Mutating an antibody Fv against an AraC family ligand-binding domain

The starting design is an antibody Fv modelled against an AraC family ligand binding domain-containing protein from Alcaligenes faecalis. All structures and effects on binding described here are computed, not measured.

Target: MPWLDASDPFPDLTDHHVLGIAARLAQHDSGLHQHPWGQILYTHSGCITVTLDQQLCLLPPGRLIWIPALLPHQAQMSEQVDYRSVYLDPTHYP

Starting design: VH: EVQLVESGGGLVQPGGSLRLSCAASGFSIRLSTMHWVRQAPGKGLEWVGALISDGVTRYNSNLKSRFTISRDTSKNTVYLQMNSLRAEDTAVYYCARDGLPLLGLEIVYWGQGTLVTVSS VL: DIQMTQSPSSLSASVGDRVTITCRASESISYNLSWYQQKPGKAPKLLIYNVNNLLSGVPSRFSGSGSGTDFTLTISSLQPEDFATYYCKQKYDNPWTFGQGTKVEIK

This is the structural model for those sequences.
Amino acid sequence: MPWLDASDPFPDLTDHHVLGIAARLAQHDSGLHQHPWGQILYTHSGCITVTLDQQLCLLPPGRLIWIPALLPHQAQMSEQVDYRSVYLDPTHYP
Amino acid sequence: EVQLVESGGGLVQPGGSLRLSCAASGFSIRLSTMHWVRQAPGKGLEWVGALISDGVTRYNSNLKSRFTISRDTSKNTVYLQMNSLRAEDTAVYYCARDGLPLLGLEIVYWGQGTLVTVSS
Amino acid sequence: DIQMTQSPSSLSASVGDRVTITCRASESISYNLSWYQQKPGKAPKLLIYNVNNLLSGVPSRFSGSGSGTDFTLTISSLQPEDFATYYCKQKYDNPWTFGQGTKVEIK
């Protein structure tokens, strides 16, 4: 499984059904969006506020959230966060 | 190597129809959000729409009734169907790929474009 | 539609100059602003997403700032390869809209 920097503009997705992104973020807002990957979101430090299906969830270190493919969501962080996501091909990981 | 190659442009009369193709290589379009953006000669950029997944599309509402985005994942190809063409649709049409979801659906990689000219 | 207005429409500058381009949205777009560079005969290239995040491979002389309605792209020391047209784009609401562009020319 490859781990990519958040600034990498051109990940090779052809041969992978699992993809990881790691970044240090502050004052970040993904905006409300959806994507075809399923997503596991967590942090090594700092808290993320996740808006998911009209509900707001706080994600502290030591907790994961699962975001199903195509579910609209938004992630926000005002403090410094050691961000992690694992993206999963839904046809291999239903 | 990631590559996007548009084709199908050319001269068409007002009221006509045209289908553009975007052949992708170096990645699978199945899990990628794909966009069309156009640029009239000497003018700025205009977003046409996006295909997030089969049946999940977003369109520039000013163009939606005339333009449809689709794909054939077995051919790794995205299409733009343009109907009822007008002179103001004359533009270079770019195919583009979104980046990773951390970017919040951001147009990152672009093809070279194909020119569509609508003229009598 | 959210209108994106860039200033100036064009500018002339010398290598080494500090260049500032502004983009104003007709309504608040939060941080949903990106900057693109386009050279003649080429497709646009993304430089900065979400106001101030540089993509890998984009020189550090490029920076972005702002929020809400007022945004700025700065090139701290202009280089020969930076002569191009620059566009801002909002992704806050449908349709996504671009600014009209700012052409940066050699003096």
């Amino acid at each position: 499984m490859p781990w990519l920097d958040a600034s990498d503009p051109f990940p090779d997705l052809t041969d992978h059904h699992v993809l990881g992104i790691a970044a240090r973020l502050a004052q970040h807002d993904s905006g409300l969006h959806q994507h075809p990957w399923g997503q596991i979101l967590y942090t090594h430090s700092g808290c993320i506020t996740v808006t998911l299906d009209q509900q707001l969830c706080l994600l502290p270190p030591g907790r994961l959230i699962w975001i199903p493919a195509l579910l609209p969501h938004q992630a926000q962080m005002s403090e410094q966060v050691d961000y992690r996501s694992v993206y999963l091909d839904p046809t291999h990981y239903p | 190597e990631v590559q996007l190659v548009e084709s199908g442009g050319g001269l068409v009369q007002p009221g006509g129809s045209l289908r553009l193709s975007c052949a992708a290589s170096g990645f699978s379009i199945r899990l990628s959000t794909m966009h069309w953006v156009r640029q009239a000669p000497g003018k700025g950029l205009e977003w046409v729409g996006a295909l997030i997944s089969d049946g999940v599309t977003r369109y520039n509402s000013n163009l939606k009734s005339r333009f449809t985005i689709s794909r054939d994942t077995s051919k790794n190809t995205v299409y733009l169907q343009m109907n009822s063409l007008r002179a103001e649709d004359t533009a270079v049409y770019y195919c583009a790929r979104d980046g990773l979801p951390l970017l919040g659906l951001e147009i990152v990689y672009w093809g070279q474009g194909t020119l569509v000219t609508v003229s009598s | 539609d959210i209108q994106m207005t860039q200033s100036p429409s064009s500018l002339s500058a010398s290598v080494g100059d500090r260049v500032t381009i502004t983009c104003r949205a007709s309504e608040s777009i939060s941080y949903n602003l990106s900057w693109y560079q386009q050279k003649p005969g080429k497709a646009p290239k993304l430089l900065i997403y979400n106001v101030n995040n540089l993509l890998s491979g984009v020189p550090s002389r490029f920076s972005g700032s702002g929020s809400g309605t007022d945004f700025t792209l700065t090139i701290s020391s202009l280089q020969p390869e930076d002569f191009a047209t620059y566009y801002c784009k909002q992704k806050y609401d449908n349709p996504w809209t671009f600014g009209q562009g700012t052409k940066v020319e050699i003096k």

Numbering is sequential along each chain. Binder residues are marked VH or VL, and unmarked residues belong to the target.

VH makes most of the interface. In CDR-H1, VH R30 forms a salt bridge with D89, and VH L31 lies against P36 and W37. In CDR-H2, VH I52 meets Q34 and VH S53 meets L70. CDR-H3 sets a hydrophobic run, VH L100, VH P101 and VH L102, against I21, H35, Y83, Y87 and their neighbours, while CDR-L2 reaches S7, P9 and D29. Each design is made from the best one so far, called the reference, and compared with it.

Given VH L31Y + VH G104V + VH V108I, the first design is expected to fall far short of the reference in binding. In the reference, VH L31 fits against P36, W37 and D89, VH G104 skims S30 and H33, and VH V108 rests on P9 and F10. The variant cannot be placed reliably. All three mutations add bulk, so crowding is plausible, but none can be singled out.

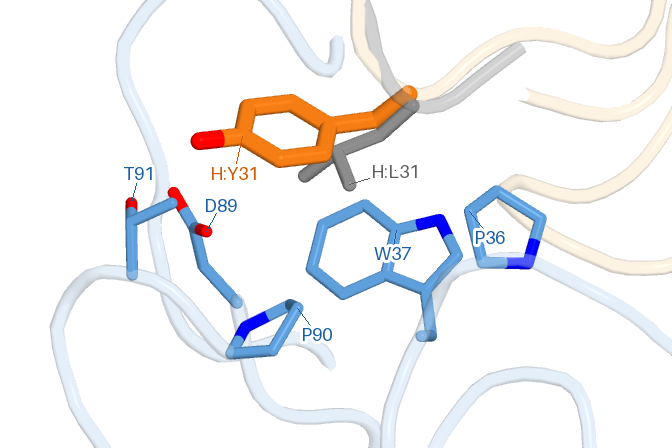
VH L31Y near P36, W37 and D89, with the variant overlaid on the earlier pose (old side chain gray, new one orange, target residues blue). The close-ups each come from a single predicted structure, whose polar contacts are dashed; only those that persist from model to model count as bonds in the text.

If VH L100G were made, binding would probably be weakened. The leucine lies against P11, L19 and I21, whereas glycine keeps no lasting contact. The pose shifts, and VH V108 and VH Y109 both leave F10. This suggests that the leucine's hydrophobic bulk helps seat CDR-H3.

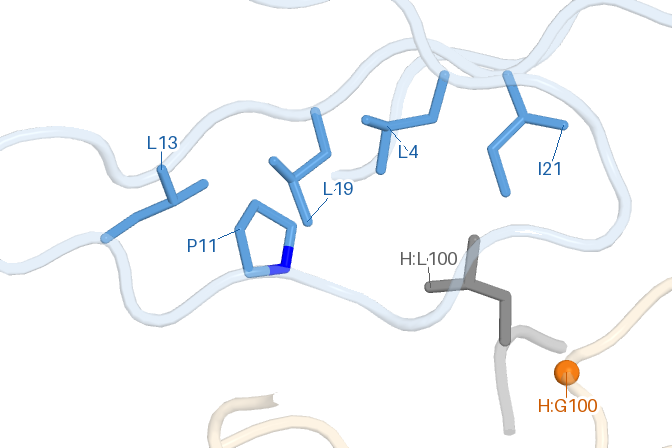
VH L100G with P11, L19 and I21.

The next design carries VH R30K + VH I52Q + VH L102F. The predicted outcome is a steep decline in binding. Lysine keeps the charge that pairs with D89 but offers fewer hydrogen-bonding options, glutamine puts a polar group against Q34, and phenylalanine enlarges a residue already surrounded by A6, I21, H28 and Y83. No dependable pose emerges to show which matters.

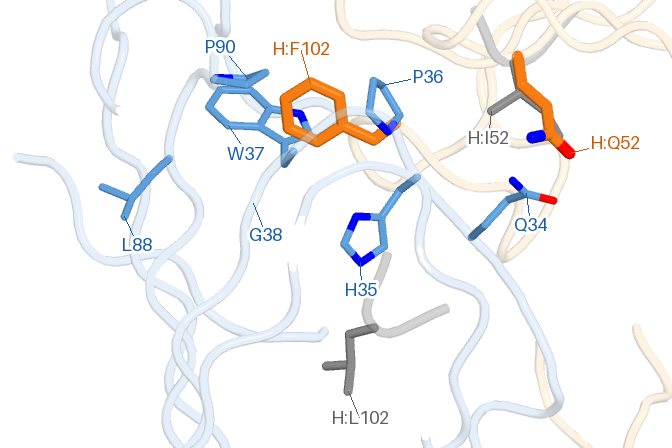
VH L102F and VH I52Q, overlaid on the earlier pose, with Q34, H35, P36 and W37.

The VH S28H + VH I52V + VL L54F variant is predicted to lose a great deal of affinity. In the reference, VH S28 hydrogen-bonds to T14 through its backbone, VH I52 leans on Q34, and VL L54 has no stable contact. Valine shortens the side chain at Q34 and the other mutations add rings, but the variant's placement is too uncertain to separate their effects.

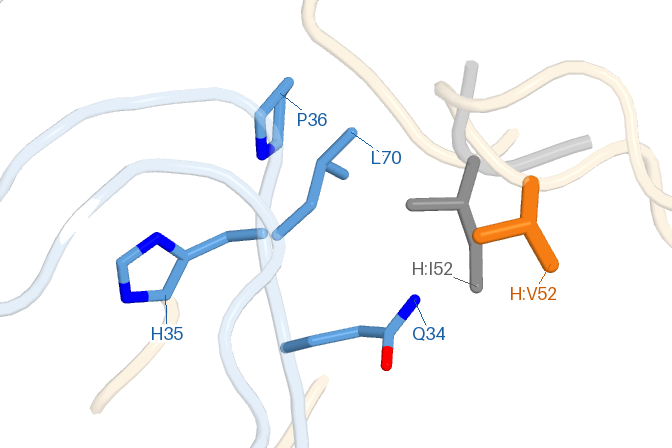
VH I52V with Q34, H35, P36 and L70.

With VL L55G, the modelled complex holds about as tightly as the reference. The leucine's contact with P9 disappears, as does the backbone hydrogen bond between VL S56 and S7. Meanwhile VH L102 and VL N50 gain hydrogen bonds to H28, which may offset those losses. The reference is kept.

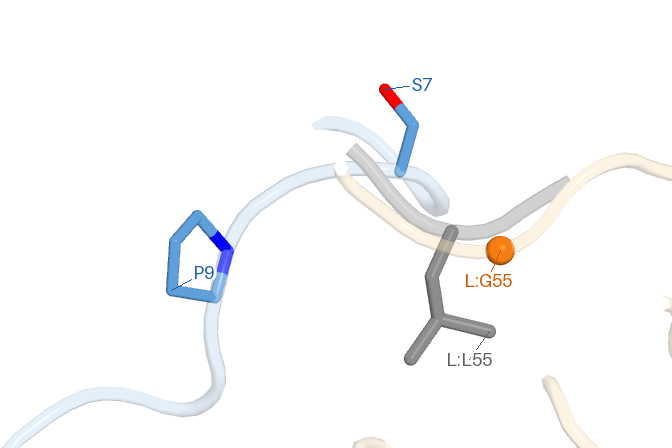
VL L55G with S7 and P9.

Given VH L102G, the design is expected to surpass the reference in binding. The leucine was in contact with A6, I21, H28 and Y83, while glycine only grazes the surface. Other residues gain, however: VH P101 reaches W37, VH L103 reaches A6, and VH R58 hydrogen-bonds to Q34. Removing a side chain probably lets the loop settle more favorably. This design becomes the reference.

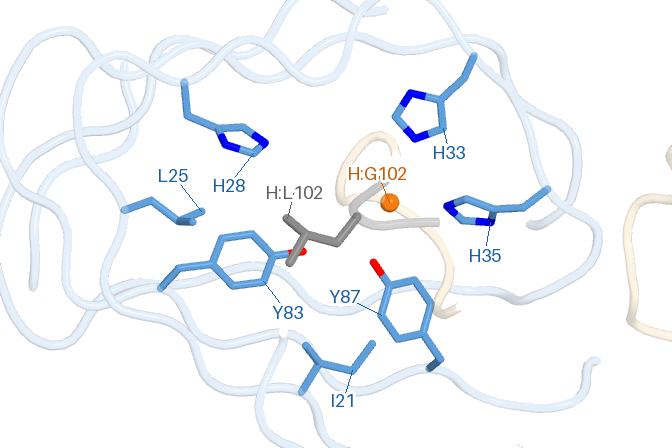
VH L102G with I21, H28, H35, Y83 and Y87.

If VH P101L were made on this new reference, binding would probably suffer. Proline nestles among I21, H35, W37 and Y87, with a backbone hydrogen bond to Y87. Leucine adds F10 and L19 but gives up H35 and that bond, and VH L100 loses L4 and I21. In this pose, the larger residue seems to gain contacts at its neighbour's expense.

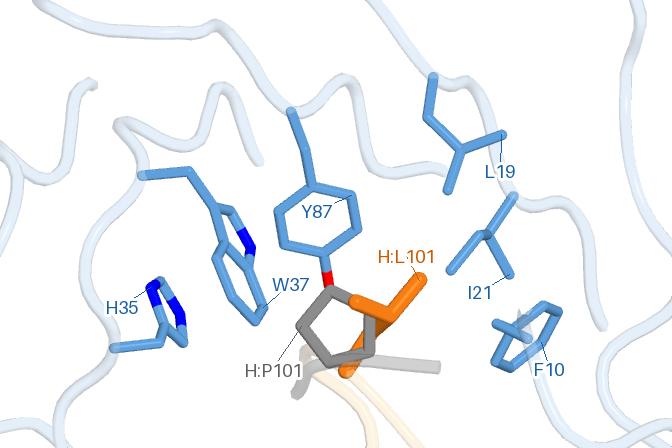
VH P101L with F10, L19, I21, H35, W37 and Y87.

Next comes VH R30G + VH T33W + VH L103G. The computed outcome is a large drop in binding. These mutations remove the salt bridge with D89, put a bulky ring where threonine just reached P36, and strip away the side chain lying on A6 and Y83. Any of them could explain why the variant finds no reliable position.

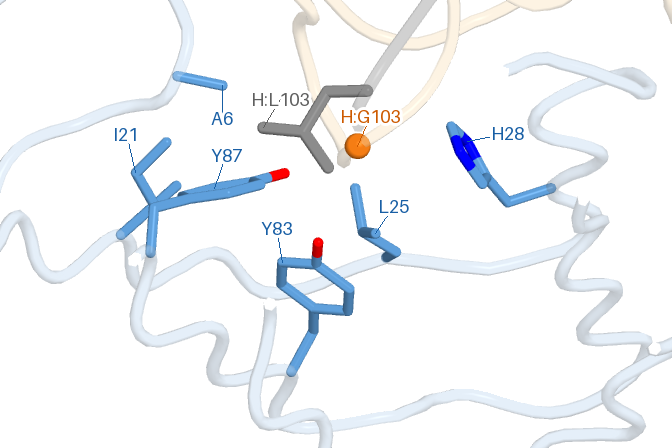
VH L103G with A6, H28 and Y83.

The VL Y31L + VL N50K + VL L54H variant is predicted to lose affinity. VL Y31 spans Q27 and D29, but leucine retains only Q27. Lysine stays against H28 while trading a hydrogen bond there for one to the D29 backbone, and the histidine at VL 54 loses a faint contact with S7. VH P101 also leaves W37, so the cost may extend beyond the mutated residues.

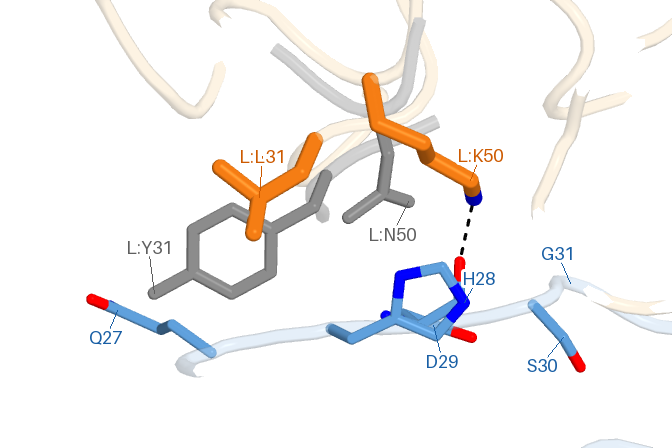
VL N50K and VL Y31L with Q27, H28 and D29.

The modelled complex with VH S53I is much weaker than the reference. Serine and isoleucine both contact L70, so the added hydrophobic bulk finds no new partner. Elsewhere, VH R58 loses Q34, VH P101 loses W37, and VH Y109 slides from F10 to P9. The branched side chain may nudge the whole Fv out of its seat.

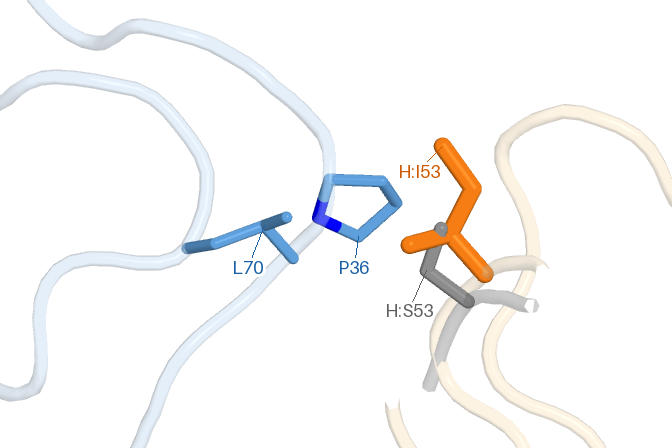
VH S53I with P36 and L70.

Given VH I52L, the design is expected to bind far less well than the reference. Isoleucine fits against Q34 and H35, yet its isomer leaves the complex without a trustworthy pose. Shape therefore seems to matter more than hydrophobicity here. That is consistent with the glutamine and valine designs, though both carried other mutations.

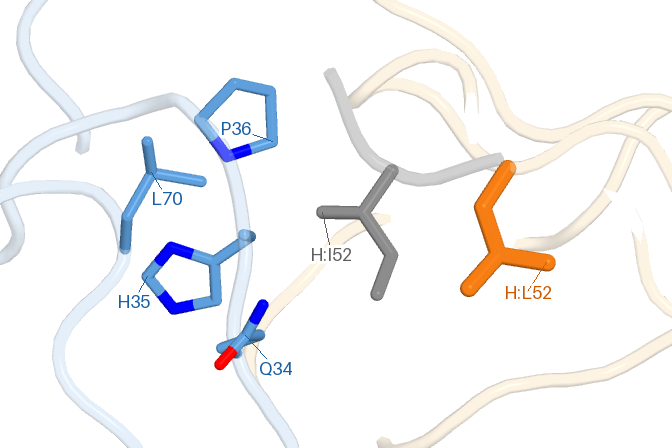
VH I52L with Q34, H35, P36 and L70.

If VL L54W were made, binding would probably be severely compromised. The leucine only brushes S7, and the tryptophan variant has no well-defined placement. The contacts do not explain so large an effect, although a bulky ring might disturb CDR-L2 itself.

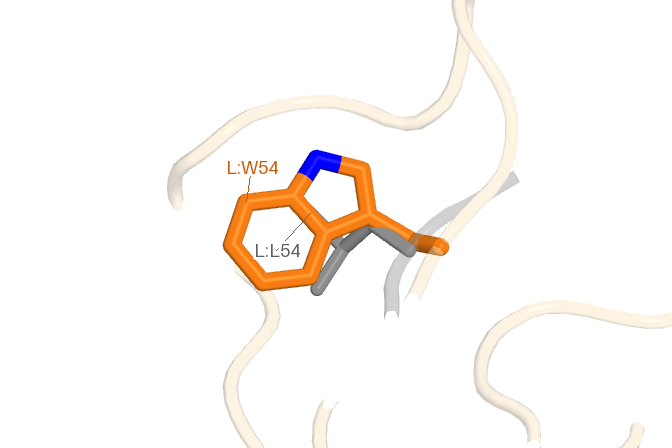
VL L54W, overlaid on the earlier pose, with no target residue close enough to draw.

Another design combines VH R58K + VH Y109G + VL S30L. The predicted result is a decline in binding. Lysine loses the arginine's hydrogen bond to Q34. Glycine gives up the tyrosine's contact with F10 and its bond to the P9 backbone, and leucine cannot replace the serine's bond to D29. A new backbone bond between VH L100 and P9 apparently does not make up for these losses.

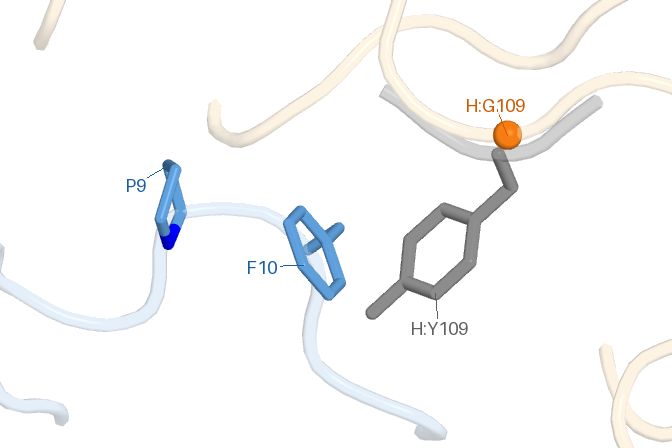
VH Y109G with P9 and F10.

The VH S32N + VH T33Y + VH L103Q variant is expected to lose affinity sharply. Asparagine gains a hydrogen bond to D12, and VH F27 and VH S28 also engage that residue. But tyrosine only skims Q34, and glutamine loses the leucine's close fit with A6 and Y83. VH L100 leaves L4 and I21, and VH S53 leaves L70. The new polar contacts seem a poor exchange for this hydrophobic packing.

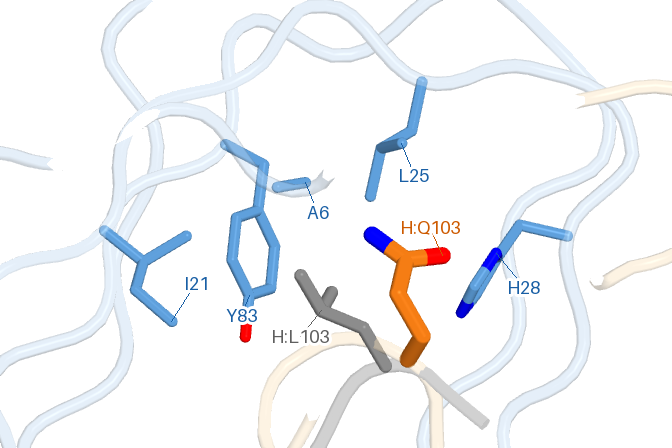
VH L103Q with A6, L25, H28 and Y83.

With VH G102Q + VH G104N + VL Y49I, the modelled complex holds less tightly than the reference. Glutamine reaches H33 and hydrogen-bonds to Q39 and H73, while asparagine bonds to the A6 backbone. Isoleucine loses the tyrosine's light contacts with A6, S7 and H28. Elsewhere, VH L103 loses its backbone bond to H28 and VL K91 its bond to S30. Replacing the glycines may restrict the loop, though the VL mutation could also contribute.

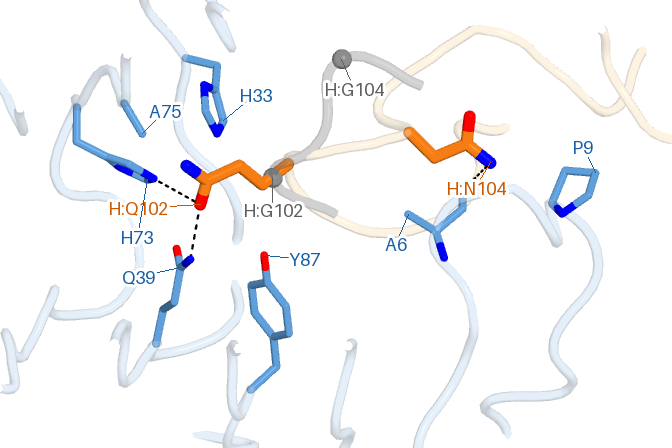
VH G102Q and VH G104N with A6, H33, Q39 and H73.

Given VH T33I + VH G55T + VH P101L, the design is expected to outdo the reference in binding. The pose shifts. Isoleucine sits firmly on H35 and P36, where the threonine hardly reached P36, and the new VH T55 grazes L70 as VH V56 settles against it. VH L101 lies along S7, D8 and P9, away from the proline's site by W37 and Y87, while VH F27 and VH S28 pick up D12.

VH P101L alone was predicted to weaken binding, so its companions evidently change the setting, perhaps by favoring the new pose. Their separate contributions are unknown. This design becomes the reference, carrying all three mutations along with VH L102G.

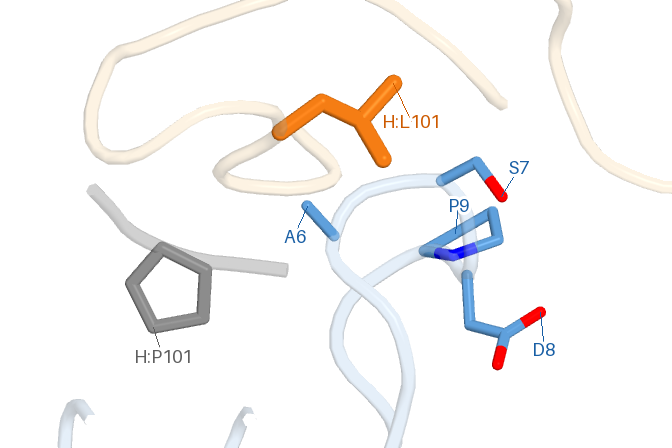
VH P101L with A6, S7, D8 and P9, the old binder overlaid on the new pose.

If VH G99K + VH G102L + VH L103I were introduced, binding would probably be reduced. Lysine keeps a bond to the F10 backbone and adds a salt bridge with D12. Leucine at VH 102 meets D5, A6, F10 and A23 but loses the glycine's backbone bond to H28. Isoleucine at VH 103 lies on L25 and H28, abandoning L41, Y83 and a backbone bond to H33. The pose shifts, and VH F27 and VH S28 release D12, suggesting that the added side chains unsettle the loop's fit.

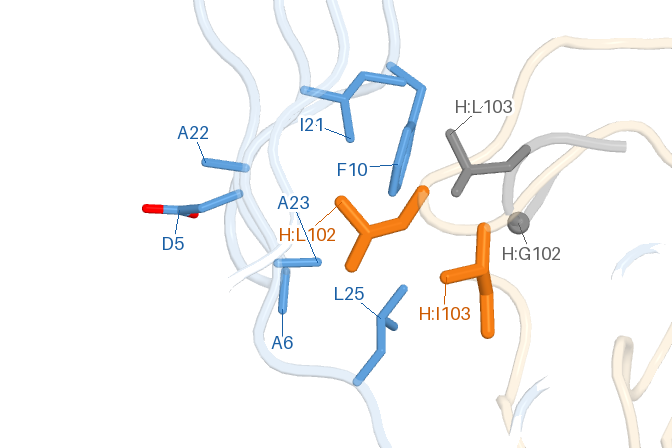
VH L103I and VH G102L with D5, A6, F10, A23 and L25, the old binder overlaid on the new pose.

One mutation is made in CDR-H1, VH S28L. The predicted outcome is essentially no change in binding. Leucine keeps the contact with T14 but loses the backbone bond to D12, and VL S56 loses hydrogen bonds to S7. These bonds appear dispensable in this variant, and the reference is kept.

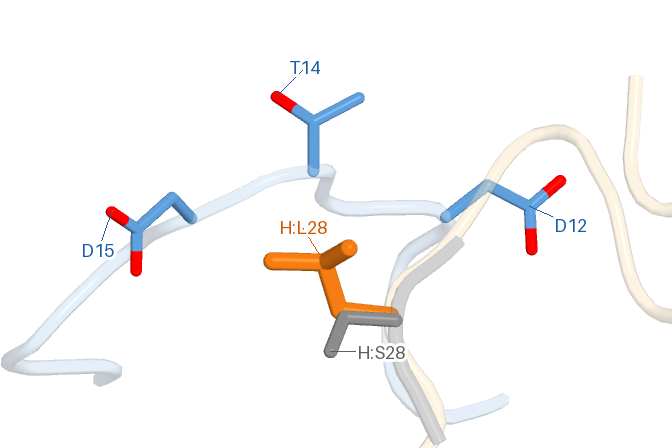
VH S28L with D12, T14 and D15.

The best design overall carries VH T33I + VH G55T + VH P101L + VH L102G. It has a confidently modelled interface and is predicted to bind far better than the starting design.

Final design: VH: EVQLVESGGGLVQPGGSLRLSCAASGFSIRLSIMHWVRQAPGKGLEWVGALISDTVTRYNSNLKSRFTISRDTSKNTVYLQMNSLRAEDTAVYYCARDGLLGLGLEIVYWGQGTLVTVSS VL: DIQMTQSPSSLSASVGDRVTITCRASESISYNLSWYQQKPGKAPKLLIYNVNNLLSGVPSRFSGSGSGTDFTLTISSLQPEDFATYYCKQKYDNPWTFGQGTKVEIK

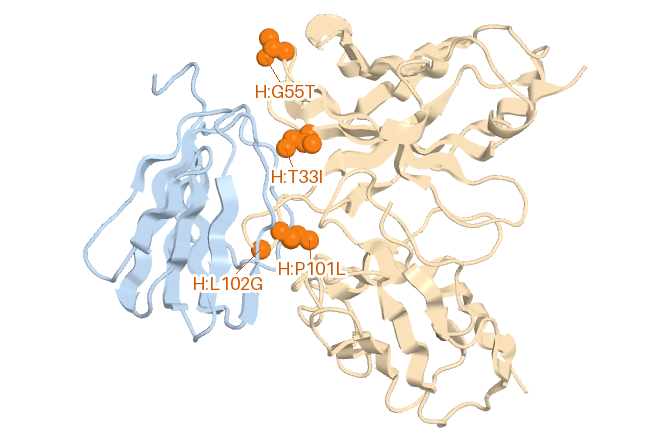
The whole final complex, with the target pale blue, the binder pale orange and the side chains that differ from the start as orange spheres.

On this target, the predictions favor closely fitted aliphatic side chains along the stretch from Q34 to W37: leucine at VH 31, isoleucine at VH 33 and, most clearly, isoleucine at VH 52. Beside them, they favor a small serine at VH 53 against L70 and retain arginine at VH 30 opposite D89. In CDR-H3, they favor leucine at VH 100 against F10 and H35, leucine at VH 103 against L41 and Y83, and glycine at VH 102, whose backbone bonds to H28. Leucine at VH 101 is favored only in the company of VH I33 and VH T55. VL S30, VL Y31 and VL N50 supply polar and aromatic partners for Q27, H28 and D29, although these were tested only in combinations.

VL 55 and VH 28 each tolerated a single mutation in the reference of the time. The predictions argue against reshaping VH I52, putting a branched side chain at VH 53, removing the side chain at VH 100 or placing tryptophan at VL 54. Less directly, they disfavor aromatic rings at VH 33 and side chains in place of the CDR-H3 glycines. An added hydrogen bond or salt bridge is best judged by what the rest of the interface gives up to make it.